# Fitting a nanobody to a PadR family regulator

How does one binder suit a surface that mixes exposed hydrophobic side chains, charges of both signs and open backbone? That is the problem posed by this site on a PadR family transcriptional regulator from Parvimonas.

Target sequence: MFSIQGEILDFCVLAIVNRSDTYGYEITQKLMATIEISESTLYPVLRRLLKNGLLDSYDVAFDGRNRRYYRITGAGRDVLNFNKEKWNIYVKQVNQIVGGNDD

Starting nanobody: QLQLVESGGGLVQPGGSLRLSCEASGFTFSLYANYWYRQAPGKQRELVAFINIEGSTDYADSVKGRFTISRDNAKNTVYLQMNSLRPEDTAIYYCVTAVVYRARSREYWGKGTPVTVSS

Predicted starting complex, target first:
């Protein structure tokens, strides 16, 4: 059946972080409300987004240790908006072929 | 000093072609994501094309099939090949690089190169 591919997952993670700065566990929990995912699947995504400059990270002291927060960058917001437009077009095209009645 | 210098802009007729170049000094383009933005007078900047560190490319729908971003690592240069140009492509085109250090990103912008498409 359909599975979430890397680009779609990158898009989802950017959207979550765009709403507010957050950390890996919280991102995983928000994704798991909708799709099957694990932390081992998430961390390569975060690494890729950091390397490409779509996210920043910073550490916050928490309970005697550091918690890594992620923040969307200007480039990250632009790429996210770019992908939202493409996603809307993609969904309309697929719906037209498959369902015939969705707009 | 980290610098981006665009070139190759100019006046061209509709249907024509231009190749924009962006040369980097002070860093290596292939280590970072590279972007082309444009801004027409009175309009917001828009992302036109980008190439990520893995070499994957993507384009705004308005230019897809007409524009091609590419990178020549030996020359430390990013290109935007613009074909089938239209008057609505008239804008200042900016080369942008997201330079990443220790999981922090800073965008470096070129000065821009103007492109005018008119008869």
């Amino acid at each position: 059946m359909f599975s979430i591919q890397g680009e779609i997952l990158d898009f989802c993670v950017l959207a979550i972080v765009n709403r507010s700065d957050t950390y890996g566990y919280e991102i995983t929990q928000k994704l798991m409300a909708t799709i099957e995912i694990s932390e081992s699947t998430l961390y390569p995504v975060l690494r890729r987004l950091l390397k490409n400059g779509l996210l920043d990270s910073y550490d916050v002291a928490f309970d005697g240790r550091n918690r890594r927060y992620y923040r969307i960058t200007g480039a990250g917001r632009d790429v996210l908006n770019f992908n939202k437009e493409k996603w809307n077009i993609y969904v309309k095209q697929v719906n037209q072929i498959v369902g015939g009645n969705d707009d | 000093q980290l610098q981006l210098v665009e070139s190759g802009g100019g006046l061209v007729q509709p249907g024509g072609s231009l190749r924009l170049s962006c040369e980097a000094s002070g860093f290596t383009f292939s280590l970072y994501a590279n972007y082309w933005y444009r801004q027409a007078p009175g309009k917001q900047r828009e992302l036109v094309a980008f190439i990520n560190i893995e070499g994957s490319t993507d384009y705004a729908d308005s230019v897809k099939g007409r524009f091609t971003i590419s990178r020549d690592n030996a020359k430390n240069t990013v290109y935007l090949q613009m074909n089938s140009l239209r008057p609505e492509d008239t804008a200042i085109y900016y080369c942008v690089t997201a330079v990443v250090y220790r999981a922090r990103s800073r965008e470096y912008w070129g000065k821009g190169t103007p492109v005018t498409v008119s008869s």

Every structure and every effect on binding described here comes from computation, not experiment. Residues are numbered sequentially along each chain, without an antibody numbering scheme. Each step makes two substitutions in the binder and is compared with the current lead, initially the starting nanobody.

## Step 1

Q: Asp58 lies against target Phe82 and forms a salt bridge with Lys86. Ala103 touches target Leu50 and pairs backbones with Ser57. Is predicted binding preserved, improved or reduced following Asp58 to Asn and Ala103 to Asp?

A: Greatly improved, and this variant becomes the current lead. Asp103 keeps alanine's contacts and adds salt bridges to target Arg47 and Arg68, while Asn58 hydrogen-bonds to Lys86. Matching the arginines plausibly helps, though neither substitution is tested alone.

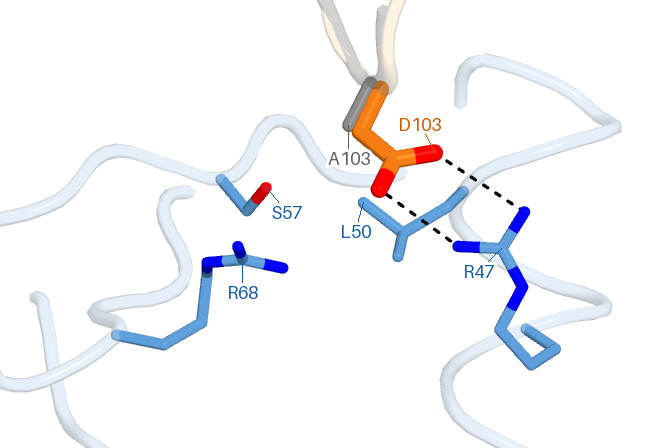
Ala103 to Asp, with the old side chain gray, the new one orange, and target Arg47, Leu50, Ser57 and Arg68 blue. These views use one predicted model apiece and draw its polar contacts as dashes; the discussion ignores those that don't recur across predictions.

## Step 2

Q: Consider Tyr35 to Glu and Phe50 to Ser. The tyrosine rests on target Ala75, the phenylalanine on Val79 and Phe82. Does the pair raise, lower or preserve predicted binding?

A: Lowers it sharply. No reliable bound arrangement emerges, perhaps because small or charged groups replace two rings covering hydrophobic surface.

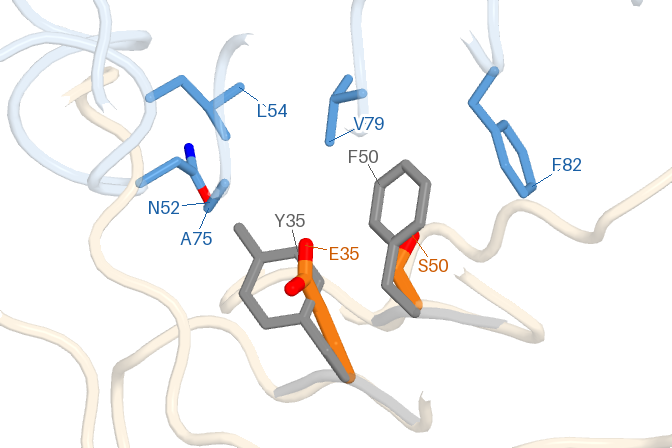
Tyr35 to Glu and Phe50 to Ser, overlaid on the lead's pose, near target Ala75, Val79 and Phe82.

## Step 3

Q: Ile53 contacts target Lys51 and Asn52, while Tyr59 grazes target Phe82. Quick check on Ile53 to Val and Tyr59 to Val: gain, loss or wash?

A: A predicted gain, and both carry forward. Val53 keeps isoleucine's contacts. Target Lys86 trades its hydrogen bond with Asn58 for one with the Val59 backbone, plus a salt bridge with binder Asp61. That rearrangement may contribute.

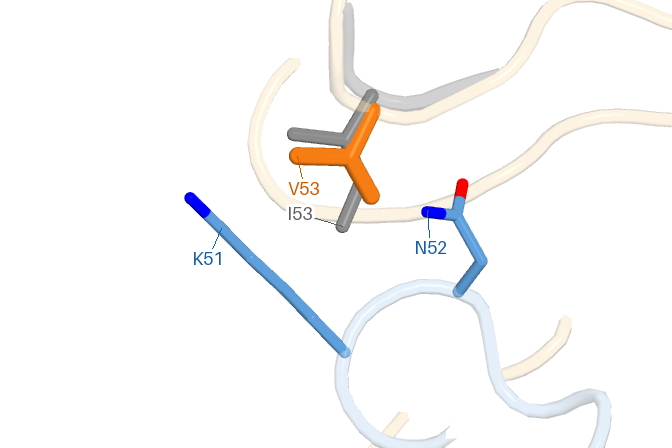
Ile53 to Val beside target Lys51 and Asn52.

## Step 4

Q: Phe50 covers target Val79 and Phe82, and Val100 skims the target from Leu50 to Gly53. Is modelled binding preserved, improved or reduced following Phe50 to His and Val100 to Gly?

A: Greatly reduced. His50 holds Phe82 but loses Val79, and binder Asp103 leaves Leu50. A more polar ring and a more flexible CDR3 loop could both be responsible.

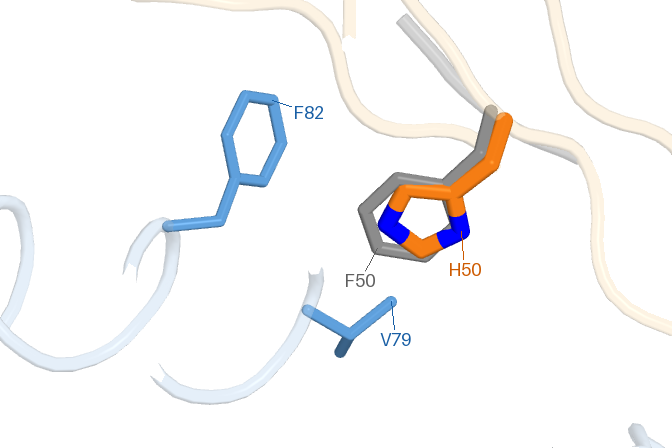
Phe50 to His beside target Val79 and Phe82.

## Step 5

Q: Consider Val59 to Tyr and Arg104 to Glu. The valine's backbone bonds to target Lys86, and the arginine lies against target Asp56, near the similarly charged Arg71. Does predicted binding rise, fall or hold?

A: It falls. Tyr59 keeps the backbone bond, but binder Asp61 loses its salt bridge, and Glu104 hardly reaches the target. Reversing the charge may exchange repulsion from Arg71 for repulsion from Asp56.

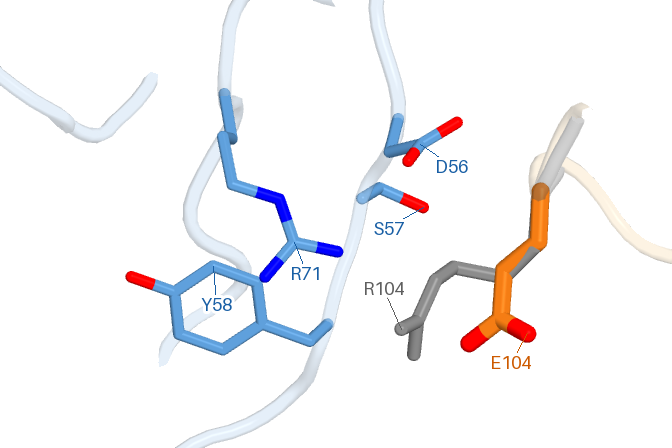
Arg104 to Glu near target Asp56, Ser57, Tyr58 and Arg71.

## Step 6

Q: Phe50 sits on target Val79 and Phe82, while Val100 brushes the stretch around target Lys51. Phe50 to Val with Val100 to Ile: gain, loss or wash?

A: A large predicted loss. Val50 only grazes Phe82, Ile100 adds no firm contact, and binder Ser105 loses a hydrogen bond to target Asp56. Hydrophobicity without reach may be insufficient at position 50.

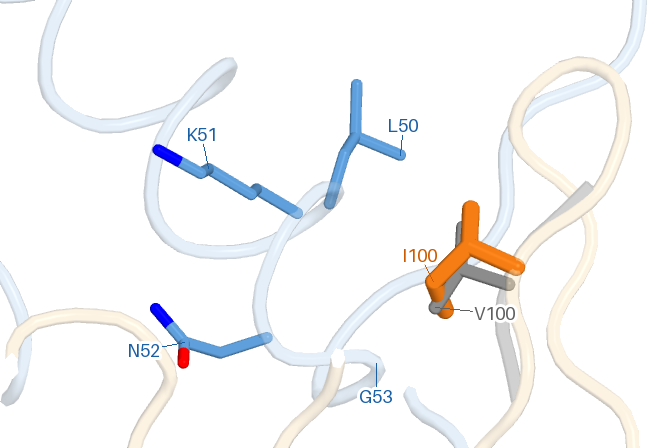
Val100 to Ile beside target Leu50, Lys51, Asn52 and Gly53.

## Step 7

Q: Asn58 leans on target Phe82, and Val59 bonds to target Lys86. Is computed binding preserved, improved or reduced following Asn58 to Gly and Val59 to Tyr?

A: Reduced. Both new residues merely brush Phe82, and binder Asp61 loses target Lys86 and Ile89. This edge of the interface seems to loosen.

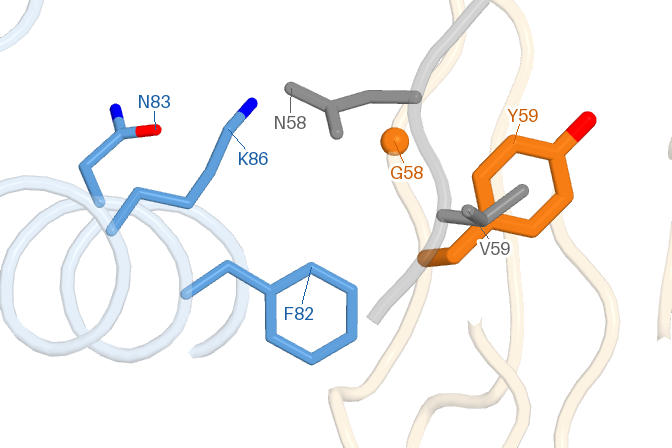
Asn58 to Gly and Val59 to Tyr near target Phe82, Asn83 and Lys86.

## Step 8

Q: Consider Ala33 to His and Asp103 to Trp. The alanine just reaches target Asn52, and the aspartate pairs with target Arg47 and Arg68. Does this raise, lower or preserve predicted binding?

A: Lowers it greatly, and the binder cannot be placed with confidence. Either larger side chain might crowd the interface, and tryptophan cannot form the salt bridges.

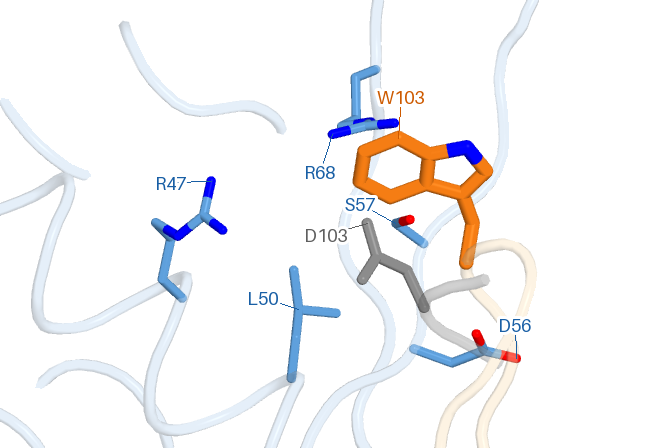
Asp103 to Trp with target Arg47, Leu50, Ser57 and Arg68.

## Step 9

Q: Binder Asn52 lightly touches the target's own Asn52, and Glu107 hydrogen-bonds to the backbone of target Ala75. Asn52 to Gln with Glu107 to Phe: gain, loss or wash?

A: A predicted wash, so the current lead stays. Gln52 settles against target Asn52, and Phe107 against Gly53, Thr73 and Ala75, but binder Glu54 loses its contacts. New packing may offset lost hydrogen bonds.

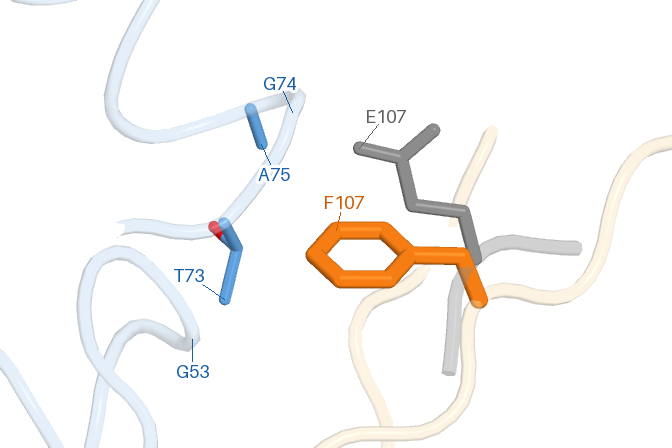
Glu107 to Phe near target Gly53, Thr73, Gly74 and Ala75.

## Step 10

Q: Glu54 touches target Arg48 and hydrogen-bonds to target Asn52, while Val59 bonds to Lys86. Is predicted binding preserved, improved or reduced following Glu54 to Asp and Val59 to Tyr?

A: Preserved, with no change of lead. Asp54 makes no lasting contact and binder Asp61 loses its salt bridge. Compensation may come from the two Asn52 residues meeting and binder Ser105 bonding to target Gly53.

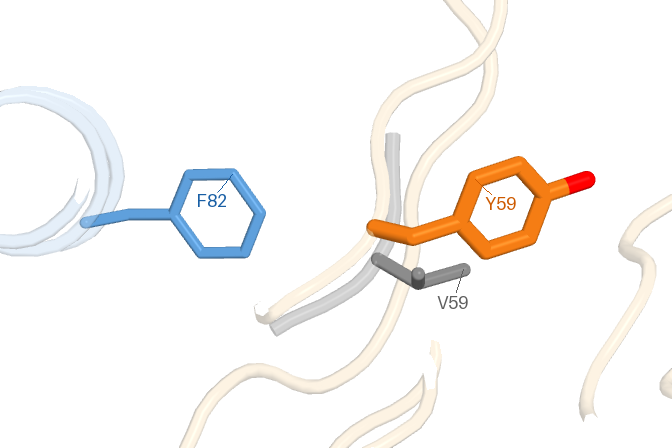
Val59 to Tyr beside target Phe82.

## Step 11

Q: Consider Val100 to Glu and Ser105 to Asn. The valine skims target Leu50 through Gly53, and the serine bonds to target Asp56 through both backbone and side chain. Does modelled binding rise, fall or hold?

A: It falls, although Glu100 meets target Lys51 and Asn105 bonds to the backbones of target Leu50 and Leu55. Losing the side-chain bond to Asp56, or partly burying a charge, may outweigh these additions.

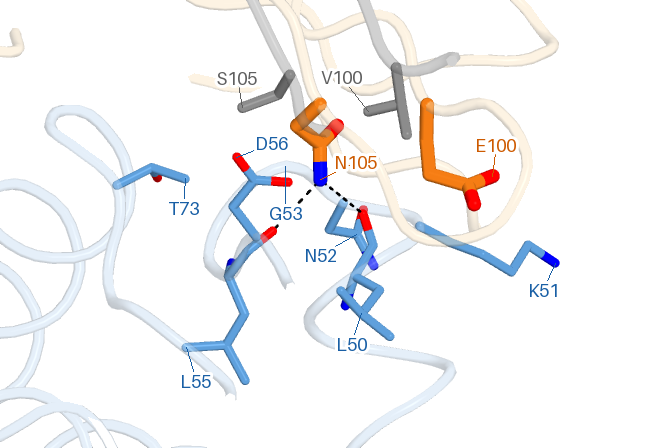
Ser105 to Asn and Val100 to Glu near target Leu50, Lys51, Leu55 and Asp56.

## Step 12

Q: Ala98 and Val100 both graze target Asn52 and Gly53. Quick check on Ala98 to Ser and Val100 to Leu: gain, loss or wash?

A: A large predicted loss. Ser98 makes only faint contact. Leu100 presses on target Leu50, which binder Asp103 gives up, and Ser105 loses its side-chain bond to target Asp56. Leucine may be displacing its loop neighbors.

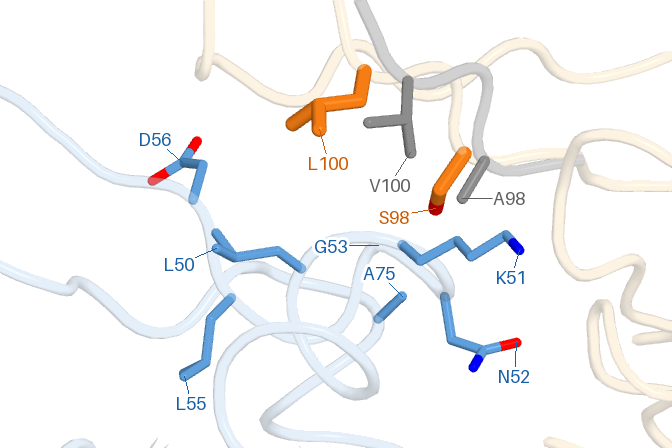
Val100 to Leu and Ala98 to Ser near target Leu50, Gly53, Asp56 and Ala75.

## Step 13

Q: Ala33 brushes target Asn52, while Glu54 bonds to it and touches target Arg48. Is computed binding preserved, improved or reduced following Ala33 to Asn and Glu54 to Gln?

A: Greatly reduced. Asn33 gains a bond to the backbone of target Asn52, but Gln54 scarcely reaches that residue and binder Val53 loses its contacts. Extra bulk at position 33 may push CDR2 away.

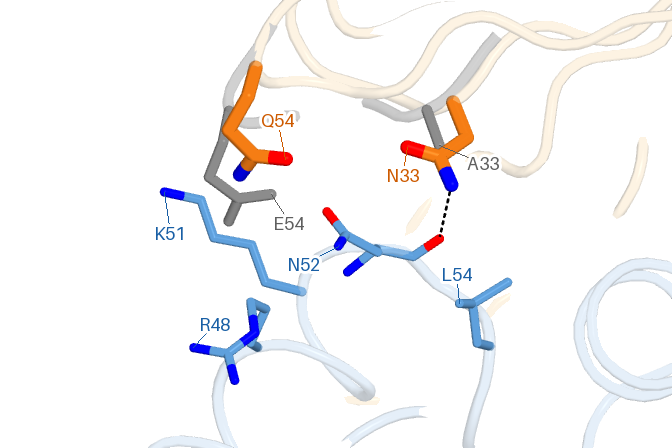
Glu54 to Gln and Ala33 to Asn near target Arg48, Lys51, Asn52 and Leu54.

## Step 14

Q: Consider Ala98 to Ser and Asp103 to Gln. The alanine skims target Asn52 and Gly53, and the aspartate bridges target Arg47 and Arg68. Does this raise, lower or preserve predicted binding?

A: Preserves it, and the current lead stands. Gln103 keeps the Leu50 contact and backbone pairing, and hydrogen-bonds to target Ser57 and Arg68, apparently making up for the salt bridges. Ser98 seems tolerated, which points toward Leu100 as the problem in step 12.

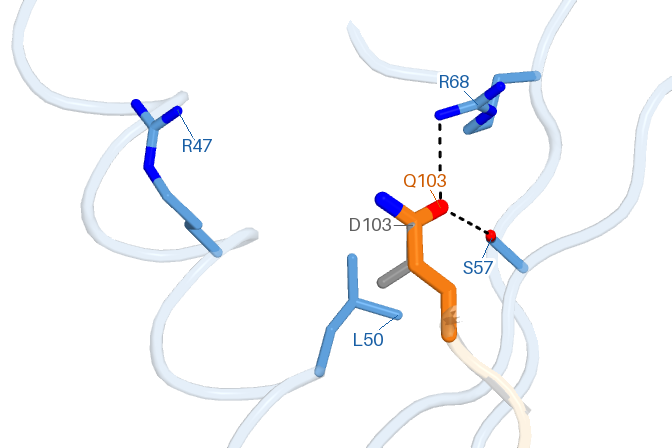
Asp103 to Gln with target Arg47, Leu50, Ser57 and Arg68.

## Step 15

Q: Binder Asn52 and Ala98 both make glancing contact with target Asn52. Asn52 to Thr with Ala98 to Ile: gain, loss or wash?

A: A predicted wash, and neither is kept. Thr52 stays peripheral, while Ile98 rests on target Gly53 and Ala75. The contacts do not explain why the added packing brings no benefit.

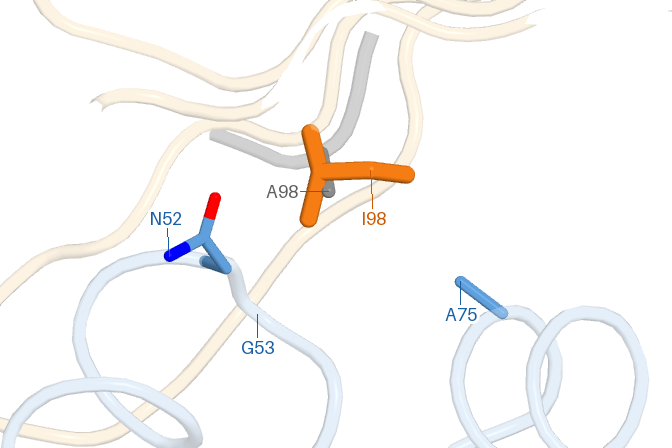
Ala98 to Ile near target Asn52, Gly53 and Ala75.

## Step 16

Q: Asn58 contacts target Phe82, and Ser105 bonds twice to target Asp56. Is predicted binding preserved, improved or reduced following Asn58 to Met and Ser105 to Asp?

A: Greatly reduced, with no dependable model of the complex. Repulsion between Asp105 and target Asp56 is plausible, though methionine may also contribute.

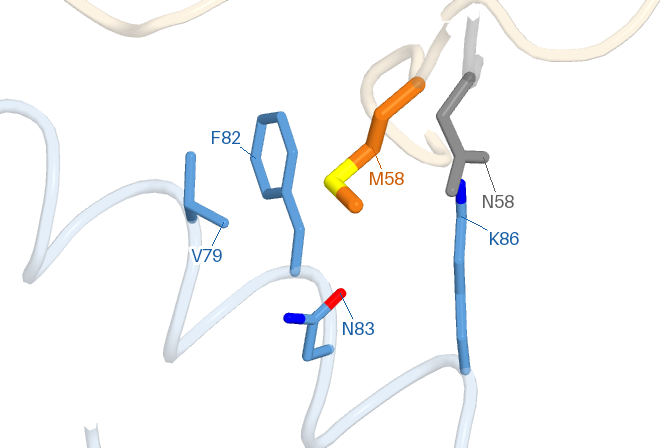
Asn58 to Met near target Val79, Phe82, Asn83 and Lys86.

## Step 17

Q: Consider Tyr35 to Thr and Val59 to Ile. The tyrosine lies on target Ala75, and the valine's backbone bonds to target Lys86. Does modelled binding rise, fall or hold?

A: It falls steeply. Ile59 keeps the backbone bond, but Thr35 has no stable contact and binder Glu54 leaves target Arg48. Losing the aromatic ring's reach is the likelier cause.

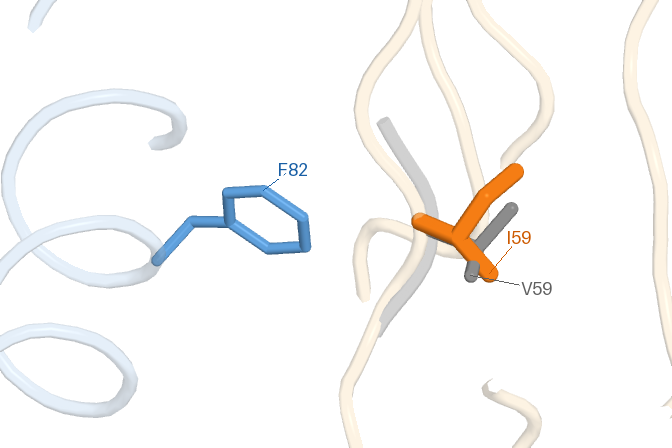
Val59 to Ile beside target Phe82.

## What this target wants

The best design comes from step 3 and carries Ile53 to Val, Asp58 to Asn, Tyr59 to Val and Ala103 to Asp. Its interface is confidently modelled, and its predicted binding is far better than that of the start.

Final nanobody: QLQLVESGGGLVQPGGSLRLSCEASGFTFSLYANYWYRQAPGKQRELVAFINVEGSTNVADSVKGRFTISRDNAKNTVYLQMNSLRPEDTAIYYCVTAVVYRDRSREYWGKGTPVTVSS

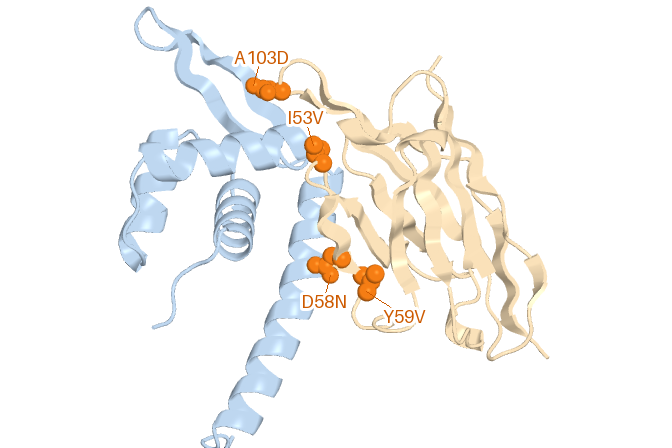
The whole complex, with the target pale blue, the binder pale orange and side chains that differ from the start as orange spheres.

Because substitutions come in pairs, preferences at single positions are inferences. The predictions favor aromatic Tyr35 and Phe50 against the target helix bearing Ala75, Val79 and Phe82. Binder Tyr37 and Leu47 also contact this helix but are never varied. Further along it, Asn58 and Val59 are the preferred pair, with Asp61 meeting target Lys86.

In CDR3, the predictions favor Asp or Gln at 103, polar side chains that reach target Arg68 while the backbone pairs with Ser57. They also favor compact Val100 and the small hydroxyl of Ser105 beside target Asp56. Binder positions 52, 98 and 107 appear more forgiving.

The predictions argue against enlarging Ala33, replacing Tyr35, Phe50 or Val100, putting a bulky ring at 103, or placing acids at 104 or 105. On this surface, a new contact is not expected to help if it costs its neighbors theirs.